# Tuning an antibody against a GrpB family protein

The target, a GrpB family protein from Bacilli: MRYLELINYQDSWPTEFDKTAKEIKVIFGDTASRIHHIGSTSIPGMMAKPTIDVLIEVQDISYVDALNTKMEVAGYIPRGENGIEGRRFFIKEEQQKRTHHVHVFQSGSDEINKHLAFRDYLIAFPNEAARYKQFKKDYIKGSSQDVAVYQQSKHNLVSELTENALKWRKSNE

The starting antibody Fv: VH: QVQLVQSGAEVRKPGASVKVSCKASGDIKKRQFLSWVRQAPGQGLEWMGSIFTALNPVAYAQKFQGRVTITADESTSTAYMELSSLRSEDTAIYYCARVRARTLTIVSWGKGTLVTVSS VL: DIQMTQSPSTLSASIGDRVTITCRASEGISNSLAWYQQKPGKAPKLLIYKGSTLHSGAPSRFSGSGSGTDFTLTISSLQPDDFATYYCQQLFGGSLTFGGGTKLEIK

Predicted structure:
């Protein structure tokens, strides 16, 4: 069973992202059009696994596989699509702890909109972020370590929040 | 084109409350992300809070937490801001404003509602 | 809430001058910063968003730069219509906060 640790928001996470984004920009060069901080570590005050989630927008996803060797030299393990069609996924671990997730999508992918909407919505509405934070607190307080139950409950809540975020993101366009 | 129509000027005594309305007119099929921003005479802009009118999540500025209530009625396309325990320094123009979520910027403003707090 | 420190509070300049106004955030806000222009008795108008993107309809003499904590609004050649008060604004840390404003006056 992989160790699951949820910790309080760390003020260092934006700086850790910035460092990672600079490293990735060197590797990807002109292939990357945008590099975003996503996931729970990108939301001030949110509890999260201490794993930095990075989203890279590229113009053409087919060019990313040629970068696998450079990513490996930098310590990232290529995982291909890893269950999401059209994604390239990389992980980085230090001393058997997951430190980074890197998600690469072609510009125009709905997955980019989902991740950005989720982040921005929870930043904009602390009471919505509190629903997600309370879920995480309740999981830690419970004595059960049932990962399958946690993942199912998390999936439902995250899906609801993402749907709300997407509706909100279209506001006043 | 959506227009924001605010309620008229108000005069209140210290200690009272005021409730300002903001109605979206025009094509109102789209839900609104709205903010309330005030400006006292000769002073800068001060955000009070925001609402997404479809699901009514709200955000409040820390300074106004406990004194401000922002609500919306989707059926009338109207948002409300209520400020309680008024003081003379609450004398200001109160704007409602449409916020574009993709850019997190205010893209249009109501004409404002003057609220005067005097004894 | 993230604090926005805007400077200078008042700036005197002549038509044709290059003018810069700065805004500093108390925490990193990436590029989530906008600039607004306000004339007396009017609601503010959006000029720049995402730090450097010119809003459609804003004059091309306006430009924005910066990311993280330090941002600059530049007017390349000041015109009579540009004498106004300018505000920066962010929405990154769970609140929508404005800088204190910069009043740009005729010298």
């Amino acid at each position: 069973m992989r160790y699951l640790e949820l910790i309080n928001y760390q003020d260092s996470w934006p700086t850790e992202f910035d460092k990672t984004a600079k490293e990735i920009k060197v590797i990807f060069g002109d292939t990357a059009s945008r590099i975003h901080h996503i996931g729970s570590t990108s939301i001030p005050g949110m509890m999260a696994k201490p794993t930095i989630d990075v989203l890279i927008e590229v113009q053409d996803i087919s060019y990313v596989d040629a970068l696998n060797t450079k990513m490996e030299v930098a310590g990232y393990i290529p995982r291909g699509e890893n269950g999401i069609e059209g994604r390239r996924f990389f992980i980085k671990e230090e001393q058997q702890k997951r430190t980074h997730h890197v998600h690469v999508f072609q510009s125009g992918s709905d997955e980019i909109n989902k991740h950005l909407a989720f982040r921005d919505y929870l930043i904009a509405f602390p009471n919505e972020a509190a629903r997600y934070k309370q879920f995480k607190k309740d999981y830690i307080k419970g004595s059960s370590q049932d990962v399958a139950v946690y993942q199912q409950s998390k999936h439902n809540l995250v899906s609801e929040l993402t749907e709300n975020a997407l509706k909100w993101r279209k506001s006043n366009e | 084109q959506v227009q924001l129509v605010q309620s008229g000027a108000e005069v209140r005594k210290p200690g009272a409350s005021v409730k300002v309305s903001c109605k979206a007119s025009g094509d109102i099929k789209k839900r609104q992300f709205l903010s309330w921003v005030r400006q006292a005479p000769g002073q800068g802009l001060e955000w009070m809070g925001s609402i997404f009118t479809a699901l009514n999540p709200v955000a409040y500025a820390q300074k106004f937490q406990g004194r401000v209530t922002i609500t919306a009625d989707e059926s009338t396309s109207t948002a409300y801001m209520e400020l309680s325990s008024l003081r003379s320094e609450d004398t200001a123009i109160y704007y409602c404003a449409r916020v574009r979520a993709r850019t997190l910027t205010i893209v249009s403003w109501g004409k404002g509602t003057l609220v005067t707090v005097s004894s | 809430d993230i604090q926005m420190t805007q400077s200078p509070s008042t700036l005197s300049a002549s038509i044709g001058d290059r003018v810069t106004i700065t805004c500093r955030a108390s925490e990193g806000i990436s590029n989530s910063l906008a600039w607004y222009q306000q004339k007396p008795g009017k609601a503010p108008k959006l000029l720049i968003y995402k730090g450097s993107t010119l809003h459609s309809g804003a004059p091309s003499r306006f430009s924005g730069s910066g990311s993280g904590t330090d941002f600059t609004l530049t007017i390349s050649s000041l015109q009579p219509d540009d004498f106004a008060t300018y505000y920066c604004q962010q929405l990154f840390g769970g609140s929508l906060t404005f800088g204190g404003g910069t009043k740009l006056e005729i010298k």

Numbering is sequential along each chain. Antibody residues are marked heavy or light, and unmarked residues belong to the target. All structures and outcomes here are computed, not measured.

The site is largely helical. Heavy F33, F52, P57 and L104 gather around the target's aromatic F125 and W168. The third heavy-chain binding loop hydrogen-bonds to N172, and heavy R102 forms a salt bridge with E173.

## Trial 1

What follows from mutating heavy R to S at position 31 and Q to L at position 32?

The rank is about unchanged, so the parent sequence stays. Both original residues only graze S171 and N172. Heavy S31 and A101 gain backbone hydrogen bonds to N172 while heavy R98 and V99 lose their bonds to it, suggesting an even trade.

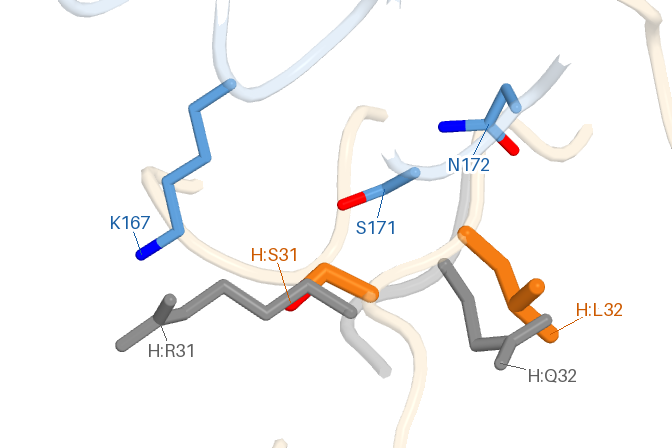
Heavy R to S at position 31 and Q to L at position 32, with old side chains gray, new ones orange, and target S171 and N172 blue. Each close-up shows one of several predicted models, with close polar atoms joined by dashes; the text goes by what most predictions agree on, which may be fewer bonds.

## Trial 2

How do heavy S to T at position 50 and R to P at position 102 fare?

They rank far lower, with no reliable bound structure. Heavy S50 only brushes F125, whereas heavy R102 lies against R169 and pairs with E173. Proline removes that charge and constrains the loop, a plausible cost, though neither mutation is tested alone.

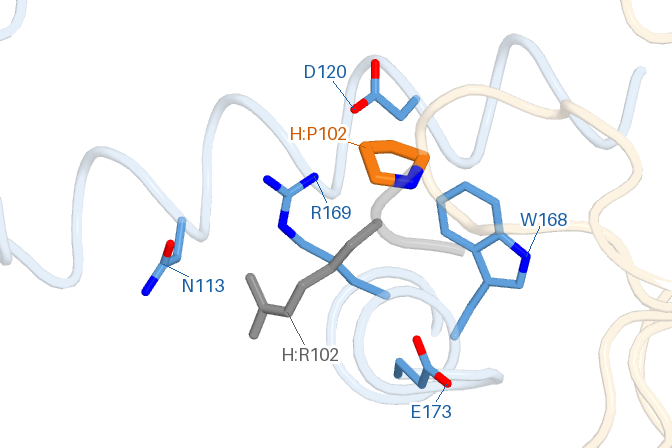
Heavy R to P at position 102, near R169 and E173.

## Trial 3

What about heavy F to Y at position 52 and A to S at position 101?

Predicted binding holds level, and neither is kept. Tyrosine retains F125 and W168 but loses K167. Serine preserves alanine's packing and adds hydrogen bonds with W168 and S171, yet the pair yields no net gain.

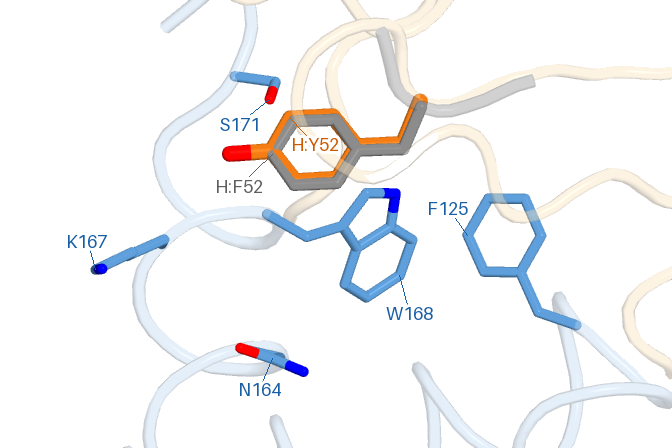
Heavy F to Y at position 52, near F125, K167 and W168.

## Trial 4

What comes of heavy A to L at position 59 and R to K at position 102?

The pair is predicted to diminish binding greatly, and the complex cannot be modelled confidently. Leucine may crowd A124, F125 and P126, which alanine just reaches. Lysine keeps the positive charge but may not reproduce arginine's geometry at E173.

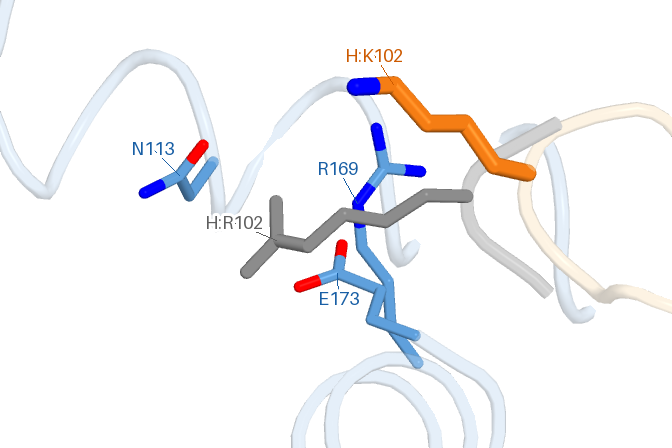
Heavy R to K at position 102, near R169 and E173.

## Trial 5

Where do heavy R to T at position 98 and A to F at position 101 rank?

Far lower, without a dependable binding pose. Threonine is probably too short for arginine's hydrogen bond to N172, and phenylalanine may not fit where alanine nestles against W168 and R169.

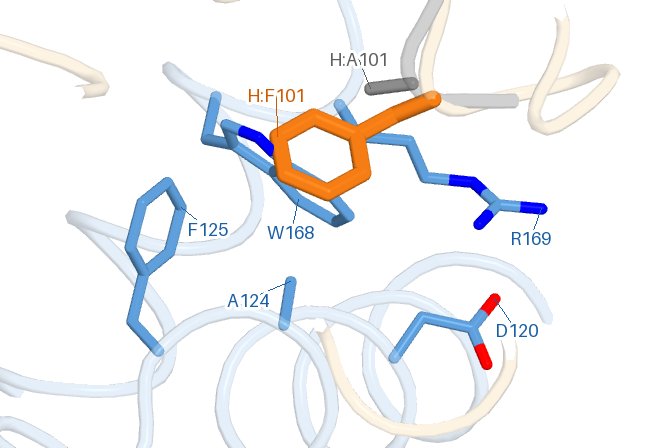
Heavy A to F at position 101, overlaid on the earlier design's pose near W168 and R169.

## Trial 6

What happens with heavy Q to Y at position 32 and V to W at position 58?

The variant ranks far lower, and its placement is uncertain. The original glutamine skims S171 and N172, and the valine skims F125 and N127. Large rings might crowd these edges, but no reliable contacts confirm it.

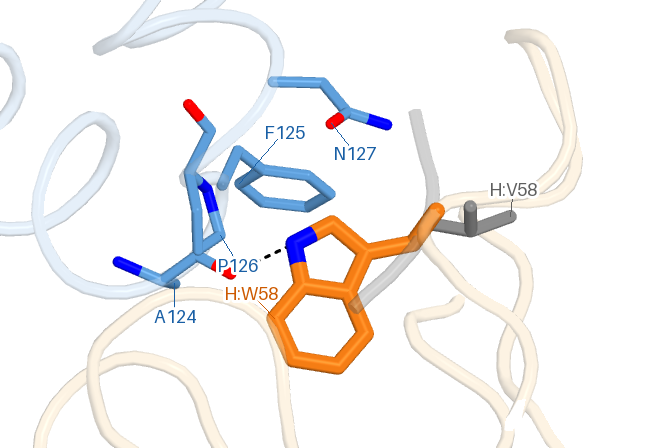
Heavy V to W at position 58, near F125 and N127.

## Trial 7

What if the heavy chain takes F to V at position 33, V to Q at position 58 and V to T at position 99?

This is predicted to diminish binding sharply. Heavy V33 loses the ring's packing against F125 and W168, a likely cause. Heavy Q58 stays peripheral and heavy T99 keeps its backbone bond, but heavy positions 33, 98 and 100 stop bonding to N172.

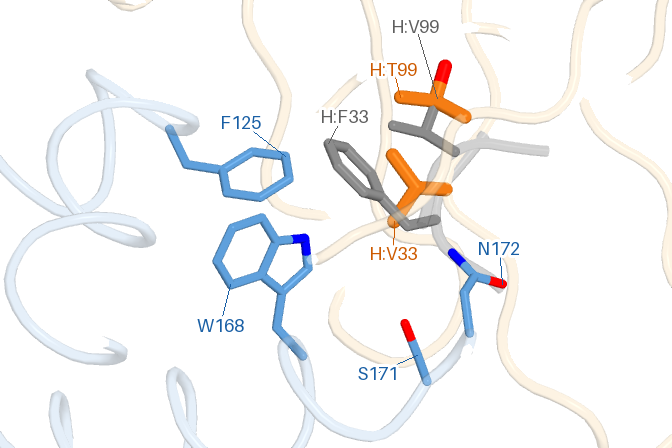
Heavy F to V at position 33 and V to T at position 99, near F125, W168 and N172.

## Trial 8

How do heavy F to Y at position 33 and S to L at position 50 compare with the parent sequence?

They rank far lower. Tyrosine keeps phenylalanine's contacts, and leucine gives up only a faint touch on F125, so the contacts do not explain the drop.

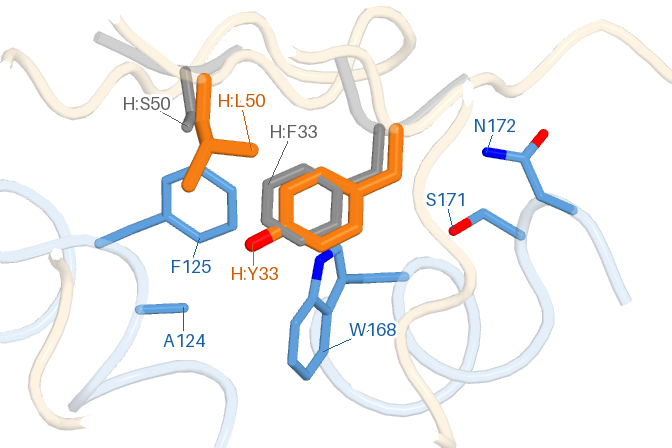
Heavy F to Y at position 33 and S to L at position 50, near F125 and W168.

## Trial 9

What is the effect of heavy V to T at position 58 with light F to Y at position 92?

The pair is predicted to boost binding and enters the parent sequence. Each adds a hydroxyl at the fringe, threonine near N127 and tyrosine near I123. Contacts are faint before and after, leaving the gain unexplained.

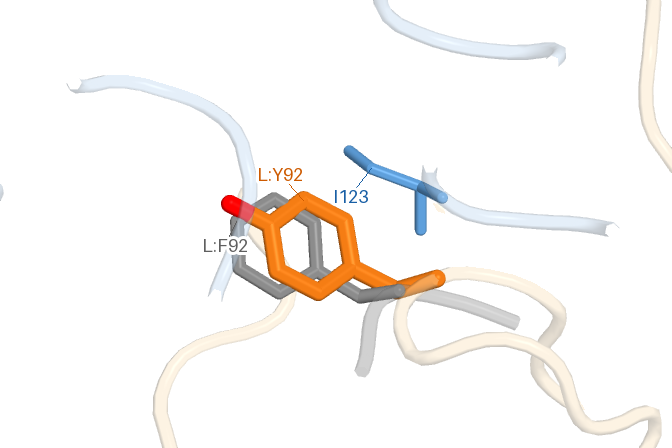
Light F to Y at position 92, near I123.

## Trial 10

What do heavy P to V at position 57 and R to N at position 100 do?

They rank about level and are not kept. Valine holds F125 and E128 but loses Y121, while asparagine drops arginine's bond to the N172 backbone. These contacts may be dispensable, or offset by heavy F52 reaching S171.

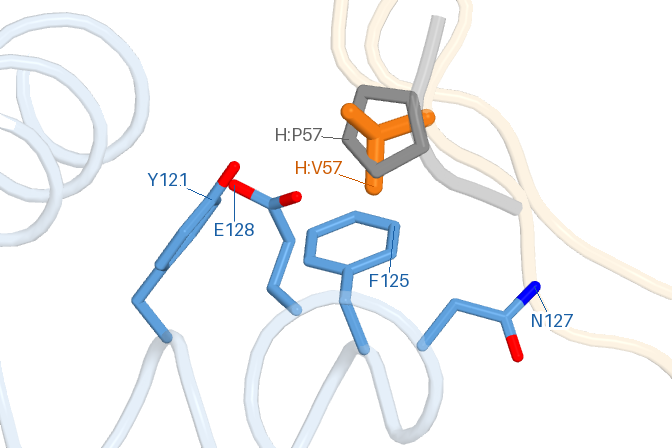
Heavy P to V at position 57, near Y121, F125 and E128.

## Trial 11

What results from heavy Q to T at position 32, heavy A to S at position 101 and light S to Y at position 32?

The design ranks higher and becomes the parent sequence. Where serine had no stable contact, light Y32 hydrogen-bonds to R119 and D120 and rests against I123. Heavy S101 adds bonds with W168 and S171, while heavy T32 stays marginal. Since heavy S101 also appeared in the neutral trial 3, tyrosine's reach is a plausible but unproven explanation.

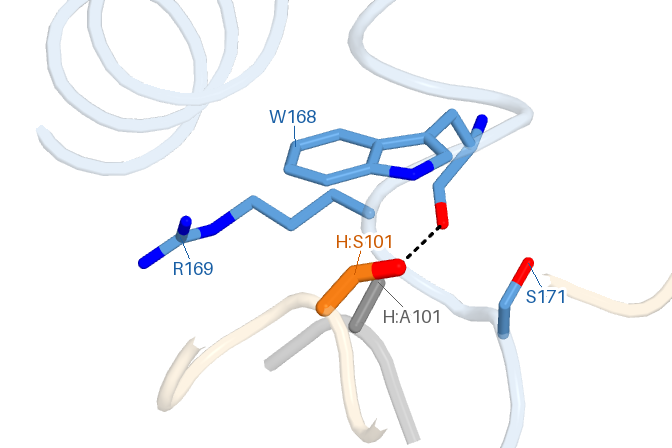
Heavy A to S at position 101, near W168, R169 and S171.

## Trial 12

How about heavy T to N at position 32, heavy V to N at position 99 and light Y to R at position 92?

Together they rank far lower. Light R92 bonds to Y9 and keeps P44 but loses I123. Heavy N32 makes no lasting contact, and heavy positions 33, 99 and 100 lose their bonds to N172. Either chain could be responsible.

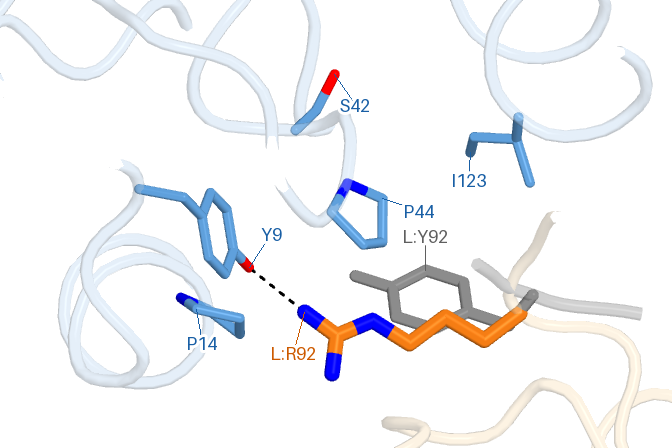
Light Y to R at position 92, near Y9, P44 and I123.

## Trial 13

What follows heavy F to H at position 33, S to V at position 101 and R to S at position 102?

The set is predicted to diminish binding greatly. Histidine still meets F125 and W168, but valine lacks serine's hydroxyl for bonding to W168, and heavy S102 forfeits the E173 salt bridge and a bond to N113. Bonds to N172 also disappear, so lost polar contacts probably contribute.

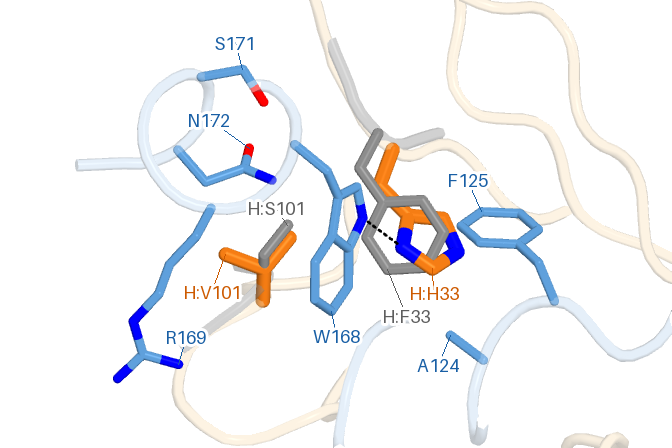
Heavy S to V at position 101 and F to H at position 33, near F125, W168 and R169.

## Trial 14

Where do heavy V to I at position 107 and light Y to I at position 32 land?

They rank lower. Heavy position 107 grazes N172 either way, whereas light I32 loses tyrosine's contacts with R119, D120 and I123. This suggests that the patch suits a long, hydroxyl-tipped ring.

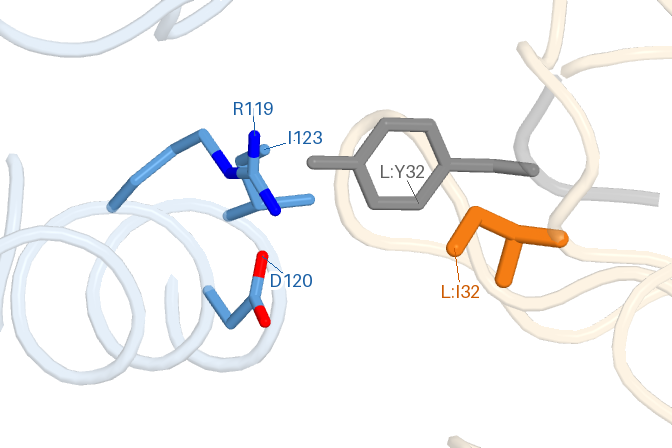
Light Y to I at position 32, near R119, D120 and I123.

## Trial 15

What changes with heavy T to S at position 105 and light L to K at position 96?

The mutations are predicted to boost binding and join the parent sequence. Heavy position 105 still lacks stable target contact. Unlike leucine, light K96 bonds to the I123 backbone and lies against A124, and light Y92 gains a bond to the S42 backbone. These gains apparently outweigh light G94's lost bond to I123 and some lost packing nearby.

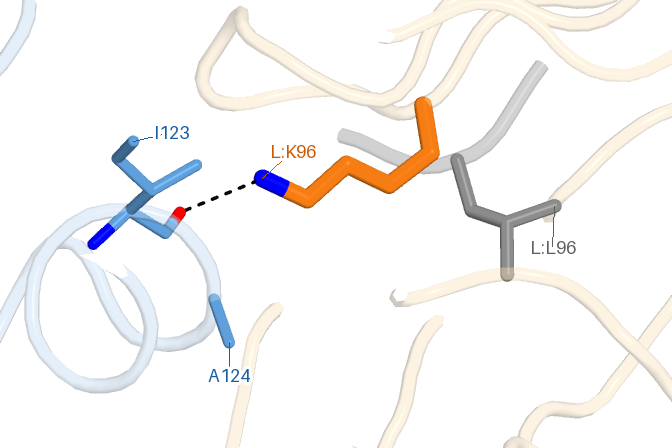
Light L to K at position 96, near I123 and A124.

## Trial 16

How does the design respond to heavy I to L at position 28 and light Y to F at position 92?

It ranks about the same, and the parent sequence stands. Heavy position 28 makes no consistent contact either way. Light F92 loses hydrogen bonds to Y9 and S42 but still covers P44 and I123, suggesting that the hydroxyl is optional in this setting.

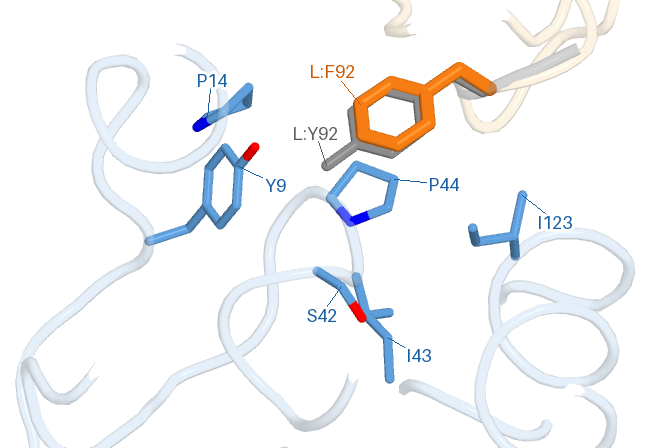
Light Y to F at position 92, near Y9, S42, P44 and I123.

## What this target wants

The best design carries the mutations from trials 9, 11 and 15 and ranks far higher than the start, with a confidently predicted interface.

Its sequence: VH: QVQLVQSGAEVRKPGASVKVSCKASGDIKKRTFLSWVRQAPGQGLEWMGSIFTALNPTAYAQKFQGRVTITADESTSTAYMELSSLRSEDTAIYYCARVRSRTLSIVSWGKGTLVTVSS VL: DIQMTQSPSTLSASIGDRVTITCRASEGISNYLAWYQQKPGKAPKLLIYKGSTLHSGAPSRFSGSGSGTDFTLTISSLQPDDFATYYCQQLYGGSKTFGGGTKLEIK

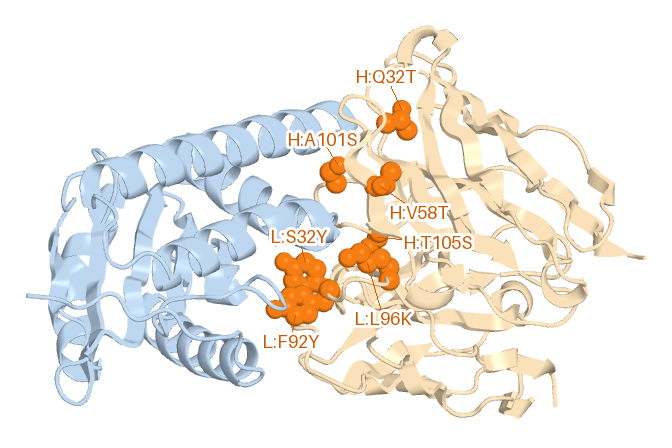
The final complex, with the target pale blue, the antibody pale orange and side chains that differ from the start as orange spheres.

On the heavy chain, the predictions favor aromatic rings at positions 33 and 52 against F125 and W168, supported by nonpolar residues at 55, 57 and 104. They also favor a small residue at heavy 101 and arginine at heavy 102, facing E173.

On the light chain, they favor tyrosine at position 32 for R119 and D120, an aromatic ring at 92 over P44 and I123, and lysine at 96 to reach the I123 backbone.

They argue against shrinking heavy F33, replacing heavy R102, or adding bulk at heavy 50, 58, 59 and 101. Every trial combines mutations, so each single-position preference remains an inference.